# A nanobody on the surface of the acetylase RimI

The surface covered by this nanobody belonged to RimI, the ribosomal protein S18 acetylase of a Clostridiales bacterium. It comprised an exposed helix bearing acidic, small polar and nonpolar side chains, a neighbouring patch of leucines and proline, and a region of strands and loops presenting a tyrosine and another proline. The starting design met it with all three binding loops (CDR1, CDR2 and CDR3) and part of its framework.

Target sequence: MEEKFICKIASPEEMDRKWDYEIESNPSDRDNWITWKAEAISGRLSGVSLPYYGILDGNIICEATAFIRQDLLPDCRDVMDEHTAYLGAFRTVEAWRGRGYFSRLFSFMLEDLKQRGFTKFLLGVEPEETVNQSIYAHWGFTELVKSGTNTYPDGTVIRVDYYLKQ

Starting nanobody sequence: QVQLVETGGGLVQAGGSLRLSCAASGNISPLVMMGWFRQAPGKQRELVAAIDLLDLTVYADSVKGRFTISRDNTKGSVYLQMNSLKPEDTAVYYCAARYPRIRAGQTPYWGRGTQVTVSS

Folding the sequences together gives this model.
Amino acid sequence: MEEKFICKIASPEEMDRKWDYEIESNPSDRDNWITWKAEAISGRLSGVSLPYYGILDGNIICEATAFIRQDLLPDCRDVMDEHTAYLGAFRTVEAWRGRGYFSRLFSFMLEDLKQRGFTKFLLGVEPEETVNQSIYAHWGFTELVKSGTNTYPDGTVIRVDYYLKQ
Amino acid sequence: QVQLVETGGGLVQAGGSLRLSCAASGNISPLVMMGWFRQAPGKQRELVAAIDLLDLTVYADSVKGRFTISRDNTKGSVYLQMNSLKPEDTAVYYCAARYPRIRAGQTPYWGRGTQVTVSS
């Protein structure tokens, strides 16, 4: 029995620890990471987002976030309703990739969201991320509902395809 | 595109007050988080205060009880009331705004900053 792996909605203390590690681990992109931490913590406290952590022996090794306020998601709110959650911020620590931990976390997140009344799940992927597209299709994200673009502050434009799972 | 412009910085004596304003232009209304960050000479940029669309606020411990963040969603503006200012509050203050992180690589918008100098 592998009782050492726990899936849960992250506590603010766990988030503070995880995000401080990310900030210190990414010094060349620190300005972006400090704003991501502020958004993540405020979203957790206000109920805009639900961060889910996979924890192995006390170490946070994977994460996924559900954004559950569709009215606050301008890029995709036209393809969401109050029963749709947007899923993103997927990460697994490199040393633990490919061992099924993220899949266990993902299943936990979907079950928790269903208990909260969500019946539809949306995510975005860039067209060139063909490996990610294949993984998401395996998870049931097969319905392309929108294609759009995002413009970064430096003017860079990227394309995003939004896939729905029902 | 979103552009952020800070105003209200300046020189003030310790114990004094300043009010910073950040005006946002462009397609601002869907932003989830707006906030103030500061960078003192020789130090890294740090969070001062943030506010989300539901008006939940987060403050750095060093400013709690002295600083108040607020926003006007109809104007896309965010404000920082700074009271009981100390010399260690001397820094360039930056406004930041962030769309929800929907995809990898999304980055925040930053203003150019406004100088706050607190003399002893």
């Amino acid at each position: 029995m592998e009782e050492k792996f726990i899936c849960k909605i992250a506590s603010p203390e766990e988030m503070d620890r995880k995000w401080d590690y990310e900030i210190e681990s990414n010094p060349s992109d620190r300005d972006n990471w400090i704003t991501w931490k502020a958004e993540a913590i405020s979203g957790r406290l206000s109920g805009v987002s639900l961060p889910y952590y996979g924890i192995l022996d006390g170490n946070i090794i994977c994460e996924a976030t559900a954004f559950i306020r569709q009215d606050l998601l301008p890029d995709c709110r036209d393809v969401m309703d109050e029963h749709t959650a947007y899923l993103g911020a997927f990460r697994t620590v490199e040393a633990w990739r490919g061992r099924g931990y993220f899949s266990r976390l993902f299943s936990f997140m979907l079950e928790d969201l269903k208990q909260r009344g969500f019946t539809k799940f949306l995510l975005g992927v860039e067209p060139e991320e063909t490996v990610n597209q294949s993984i998401y299709a395996h998870w049931g994200f097969t319905e392309l509902v929108k294609s759009g673009t995002n413009t970064y502050p430096d003017g860079t434009v990227i394309r995003v395809d939004y896939y729905l799972k029902q | 595109q979103v552009q952020l412009v800070e105003t209200g910085g300046g020189l003030v004596q310790a114990g004094g007050s300043l009010r910073l304003s950040c005006a946002a232009s462009g397609n601002i209304s869907p932003l989830v988080m707006m906030g103030w960050f500061r960078q003192a000479p020789g130090k890294q940029r740090e969070l001062v205060a943030a506010i989300d669309l539901l008006d939940l606020t987060v403050y750095a411990d060093s400013v709690k009880g002295r600083f108040t963040i607020s926003r006007d969603n109809t104007k896309g503006s965010v404000y920082l009331q700074m009271n009981s200012l100390k010399p260690e509050d001397t820094a360039v203050y930056y406004c930041a705004a962030r769309y929800p992180r929907i995809r990898a690589g999304q980055t925040p918008y930053w203003g150019r900053g406004t100088q706050v100098t607190v003399s002893s």

Residues are numbered sequentially along each chain, without an antibody numbering scheme. All structures and changes in binding described here were predicted, not measured. Each variant carried one swap, chosen by a script and made on the best design so far, called the reference.

## CDR3 along the helix and the strand edge

Against the reference, Arg98→Gly in CDR3 was predicted to be far worse. The arginine had lain along the target helix, hydrogen bonding to Thr35 and resting against Thr35, Trp36 and Glu39. The glycine variant could not be placed reliably on the target. Removing the side chain probably cost both its reach and a positive charge near an acidic residue, and may also have loosened the loop.

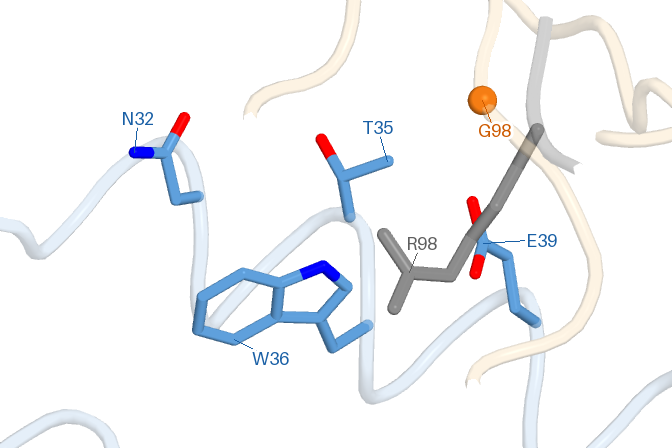
Arg98→Gly, with the old side chain in gray, the new residue in orange, and target Asn32, Thr35, Trp36 and Glu39 in blue. The close-ups each come from a single predicted structure, whose polar contacts are dashed; the description keeps to bonds found in a majority of the models.

The predicted effect of Ala104→His on affinity was detrimental. This CDR3 alanine had been linked to target Tyr152 by a backbone hydrogen bond, and no dependable bound structure emerged with histidine. Such a bond depends on the exact path of the loop, which a bulkier side chain may have disturbed. Alanine was retained.

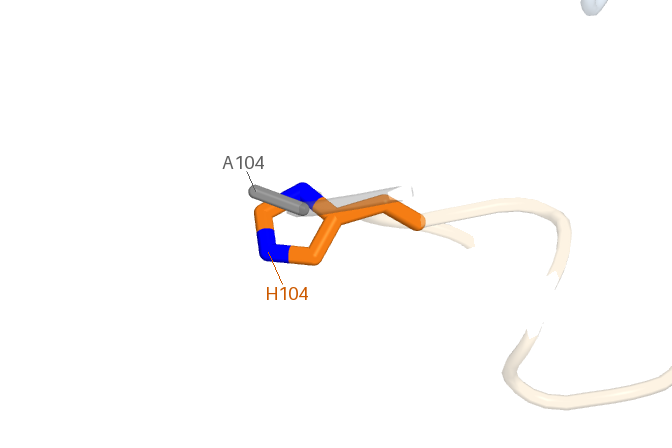
Ala104→His in the binder, with no target residue near enough to be drawn.

## CDR2 and CDR3 around the helix and the leucine patch

The CDR2 variant Leu54→Asp had lower computed affinity than the reference. Leucine had covered target Ser46 and Val48, where the helix gave way to a loop. The variant's position on the target was uncertain, but a plausible explanation was that aspartate offered less nonpolar surface and would have been costly to strip of water beside a valine.

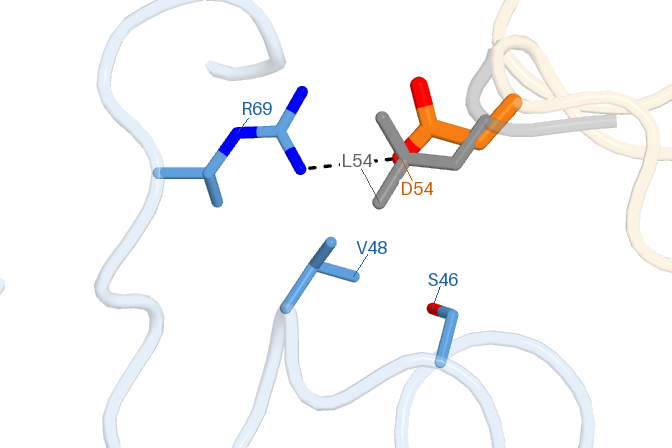
Leu54→Asp beside target Ser46, Val48 and Arg69.

With Arg98→Lys, modelled binding came out about equal to that of the reference. Lysine gave up arginine's hydrogen bond to target Thr35 and its packing along the helix, and formed a salt bridge with target Glu39 instead. Elsewhere, binder Leu54 gained contact with target Leu72. Set beside the glycine result, this suggested that a long, positive side chain mattered more than a particular hydrogen bond. The reference kept its arginine.

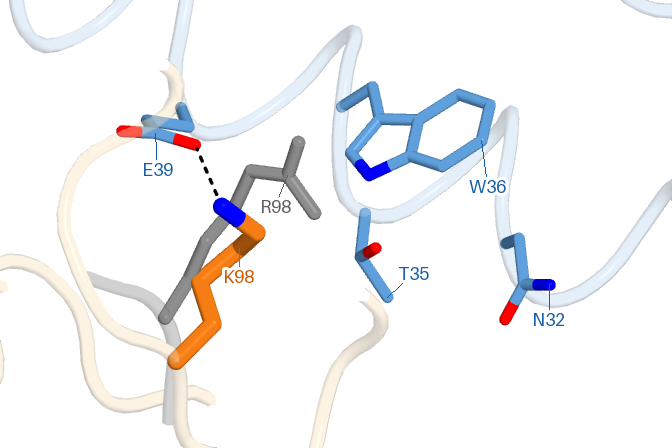
Arg98→Lys with target Asn32, Thr35, Trp36 and Glu39.

By the model's reckoning, the Leu53→Phe variant was a far weaker binder than the reference. This CDR2 leucine had leaned on target Leu72, and the phenylalanine variant yielded no trustworthy arrangement of the complex. Since both side chains are hydrophobic, shape was the likelier problem: a broad, rigid ring may not have fitted where a branched aliphatic group did.

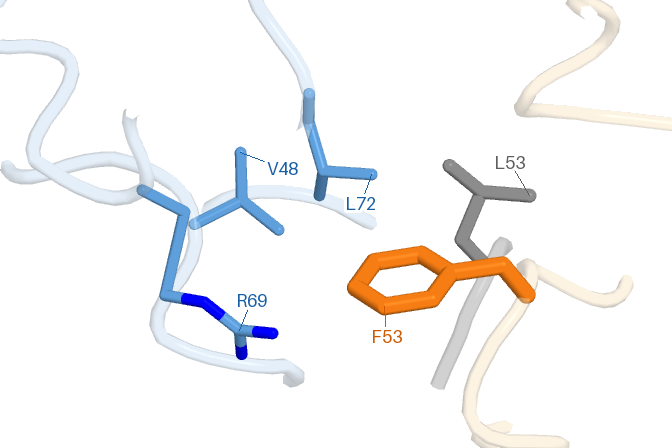
Leu53→Phe near target Val48, Arg69 and Leu72.

## The returning stretch of CDR3

Pro108→Ser was predicted to be far worse than the reference. The proline had sat against target Asn32 and Thr35, near the beginning of the helix, whereas the contacts of serine could not be established. Proline both supplies a compact nonpolar surface and restricts the backbone. Serine, although small and able to hydrogen bond, presumably replaced neither function.

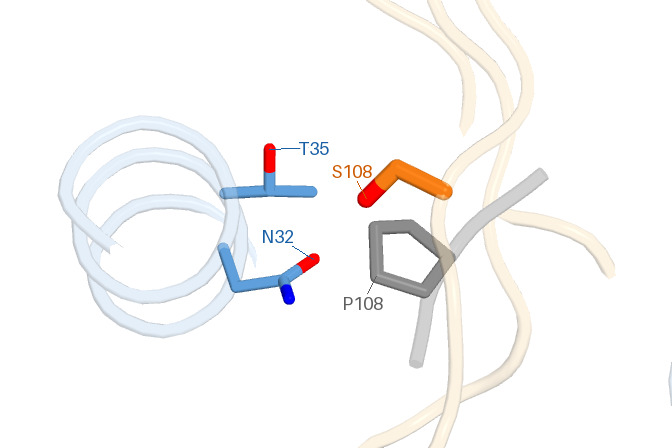
Pro108→Ser opposite target Asn32 and Thr35.

The computed effect of Pro108→Arg on affinity was severely detrimental. Again the ring that had met target Asn32 and Thr35 was removed, and again the binder could not be positioned with confidence. That a long, charged residue fared poorly alongside a short, neutral one pointed to a need for proline's own shape or stiffness. The starting design remained the reference.

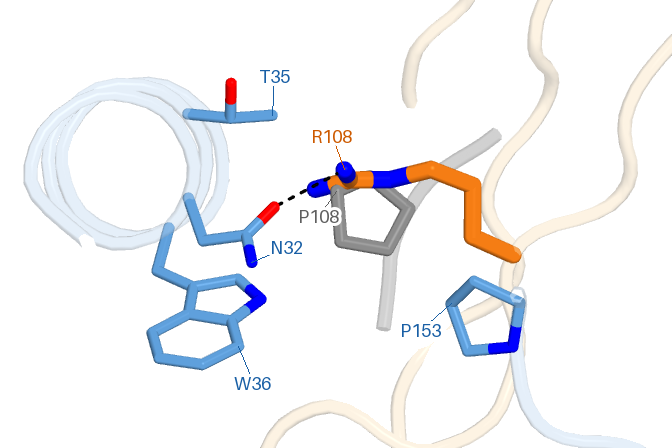
Pro108→Arg with target Asn32, Thr35, Trp36 and Pro153.

The Thr107→Leu variant had higher predicted affinity than the reference. Threonine had touched target Asn32, whereas leucine lay against target Pro153, in the loop beside Tyr152. A proline ring is a good partner for an aliphatic side chain, so the gain probably came from trading a contact between polar residues for a hydrophobic one. This variant became the reference.

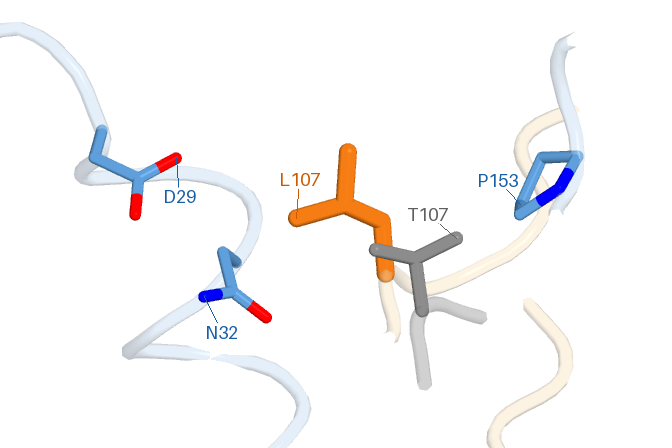
Thr107→Leu among target Asp29, Asn32 and Pro153.

## The helix end and the leucine patch

With Leu56→Tyr in CDR2, modelled binding came out stronger than for the reference. Leucine had contacted target Ser42, Leu45 and Ser46; tyrosine rested on Leu45 and Ser46. Its flat ring and polar tip may have suited this partly polar end of the helix, although the contacts alone did not explain the gain. Tyr56 was carried forward with Leu107.

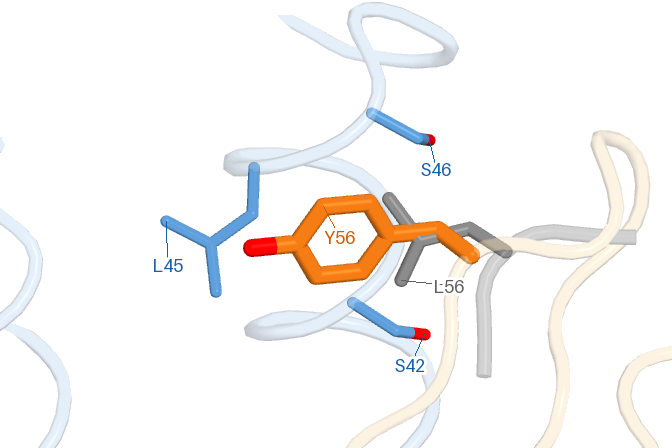
Leu56→Tyr beside target Ser42, Leu45 and Ser46.

The model rated the CDR1 variant Leu31→Ile a weaker binder than the reference. In that reference, leucine reached target Leu72 and Pro74, but isoleucine held no consistent contact with RimI. Binder Leu54 also parted from target Ser46, and binder Pro100 from target Phe67 and Leu73. New interactions, including a salt bridge from binder Arg98 to target Glu39, did not make up the difference. Moving the side chain's branch closer to the backbone seemed to spoil the fit against the nonpolar patch, and leucine stayed.

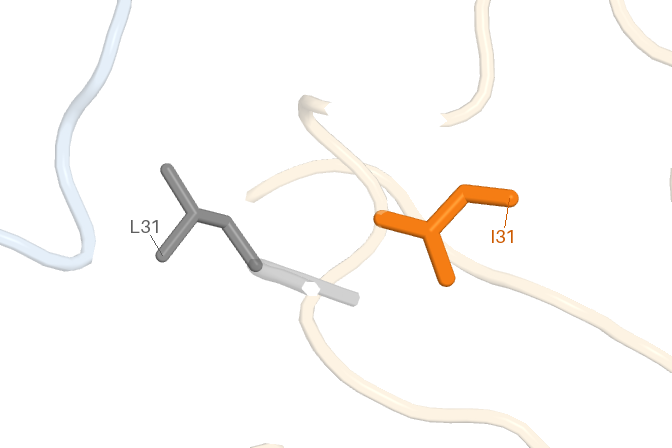
Leu31→Ile, with the old binder laid onto the new pose and no target residue close enough to be drawn.

## CDR3 between the helix and the tyrosine

Gly105→Arg was predicted to be roughly equivalent to the reference. Glycine had made a backbone hydrogen bond to target Tyr152, which arginine only grazed. Nearby, binder Arg103 gained a hydrogen bond to the backbone of target Gly124 while leaving target Val160. Binder Leu54 picked up target Arg69, and binder Pro100 lost target Leu73. Gains and losses apparently cancelled, and the swap was not kept.

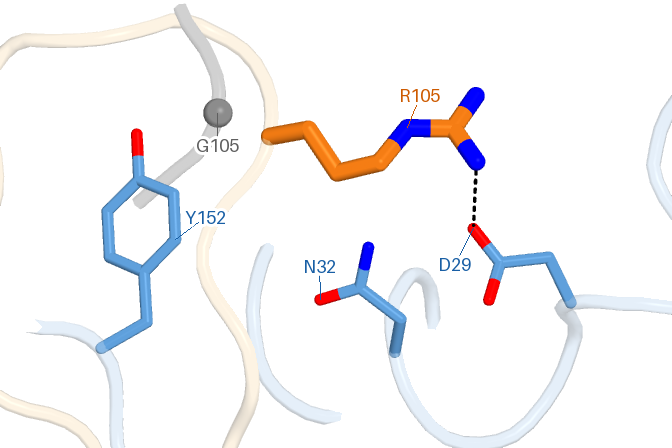
Gly105→Arg near target Asp29, Asn32 and Tyr152.

Essentially no effect on affinity was expected from Arg101→Ile. Arginine had rested against target Trp36. Isoleucine preserved that contact and added packing and a backbone hydrogen bond with target Glu39. The position therefore appeared not to depend on charge, perhaps because the hydrocarbon portion of either side chain could serve against the tryptophan. The reference was unchanged.

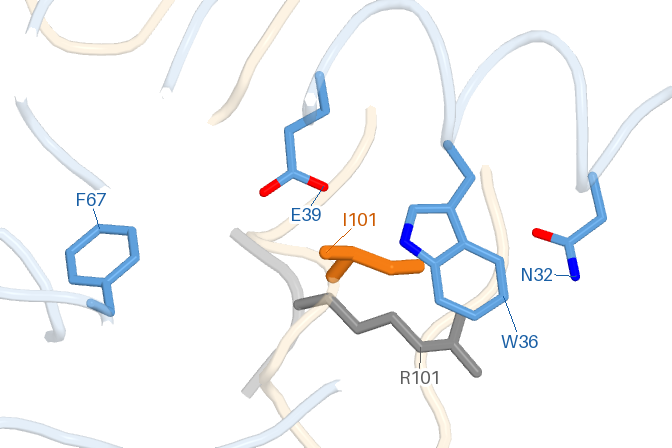
Arg101→Ile with target Asn32, Trp36, Glu39 and Phe67.

The Arg98→Leu variant had lower computed affinity than the reference. Arginine at this stage hydrogen bonded to target Asn32 and Thr35 and lay across Thr35, Trp36 and Glu39. Leucine kept only the packing against Thr35. Other contacts shifted too, with losses that included the one between binder Arg103 and target Glu126. Across this position, leucine's penalty was milder than glycine's, while lysine had carried essentially none. The series suggested that bulk helped, but that length and a positive, hydrogen-bonding tip were also needed on this acidic helix.

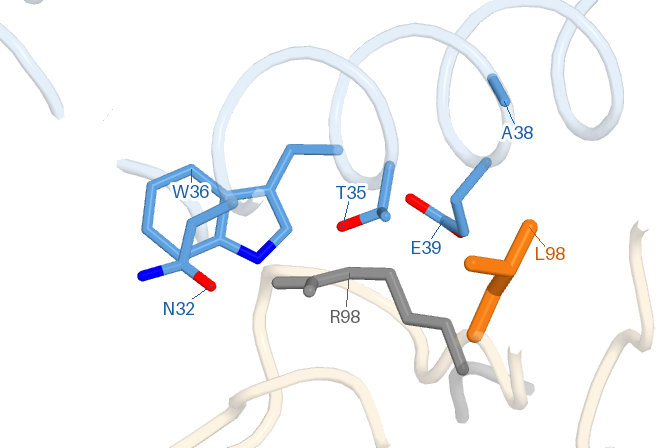
Arg98→Leu facing target Asn32, Thr35, Trp36, Ala38 and Glu39.

With Pro108→Tyr, predicted binding came out far weaker than for the reference. Tyrosine still met target Thr35 but lost proline's contact with Asn32. Binder Arg98 lost its own hydrogen bond to that asparagine while gaining a salt bridge to target Glu39, and framework Arg45 came away from target Ile34. Small, charged and aromatic replacements had now all fared badly, consistent with proline holding this stretch of CDR3 in a shape that matched the helix. Proline was retained.

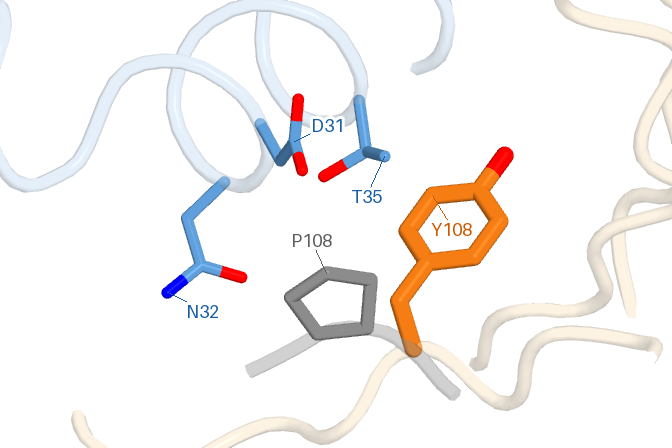
Pro108→Tyr beside target Asp31, Asn32 and Thr35.

## CDR2 on the helix face

Against the reference, Asp52→Phe was predicted to be far better. Aspartate had hydrogen bonded to target Ser46 at the end of the helix. Phenylalanine instead lay across its middle, on Thr35, Ala38 and Glu39, and the nanobody shifted on the target. In CDR1, Pro30 took over from Leu31 against target Leu72 and Pro74, and Val32 replaced Met33 against target Glu39.

The small target alanine plausibly left room for a ring to settle between the hydrocarbon parts of the threonine and glutamate. Removing a negative charge near an acidic surface may also have helped. Because the binder moved, these effects could not be separated from the wider rearrangement. The swap was kept.

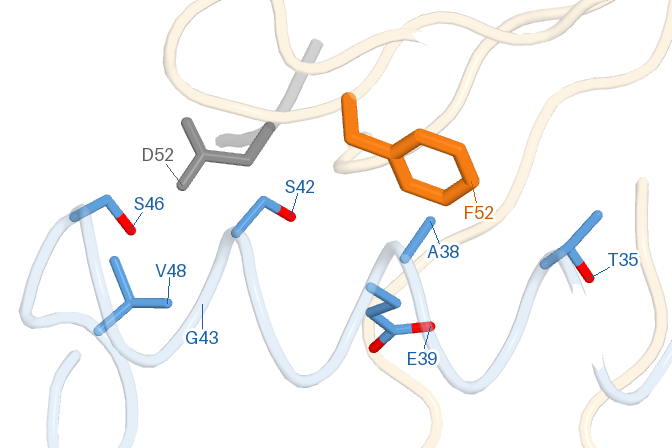
Asp52→Phe with target Thr35, Ala38, Glu39, Ser42, Gly43, Ser46 and Val48.

## The assembled interface

The best design overall was Asp52→Phe/Leu56→Tyr/Thr107→Leu. It was predicted to bind far better than the starting nanobody, and its interface was modelled with confidence.

Final nanobody sequence: QVQLVETGGGLVQAGGSLRLSCAASGNISPLVMMGWFRQAPGKQRELVAAIFLLDYTVYADSVKGRFTISRDNTKGSVYLQMNSLKPEDTAVYYCAARYPRIRAGQLPYWGRGTQVTVSS

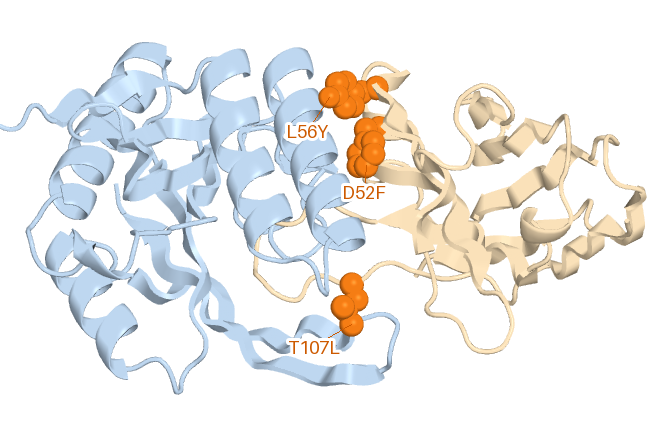
The whole final complex, with the target in pale blue, the binder in pale orange and the side chains that differ from the start as orange spheres.

In the shifted complex, the earlier swaps had new partners: binder Tyr56 lay on target Ala38, Ile41 and Ser42, and binder Leu107 on target Tyr152. Binder Leu53 now covered target Ser46 and Val48, with binder Leu54 on target Leu45 and Ser46. In CDR3, Pro100 met target Leu72 and Leu73, Ile102 met target Phe67, Leu73 and Tyr86, and Arg103 formed salt bridges with target Glu126 and Glu129. Those three CDR3 residues were never swapped, so their importance remained untested.

## What the RimI surface asked of a binder

The predictions favored a binder that covered the target helix with aromatic side chains at CDR2 positions 52 and 56, and offered leucine at position 107 to the target's Tyr152 and Pro153 region. They favored keeping a long, positive residue at binder position 98, either arginine or lysine, near target Thr35 and Glu39, and proline at position 108. Before the binder shifted, they also preferred leucine at its positions 31, 53 and 54 and alanine at 104, while positions 101 and 105 each tolerated a very different residue. None of these preferences was retested after the shift, when binder Leu31 and Pro108 were no longer among the contacting residues.

The changes to avoid, by the same predictions, were shortening and neutralizing binder position 98, replacing Pro108, placing aspartate at 52 or 54, and introducing a ring at 53 or 104. Hydrophobic character alone was not enough: even the exchange of leucine for isoleucine at position 31 weakened modelled binding, so nonpolar side chains appeared to be favored only where their shape matched the surface beneath them.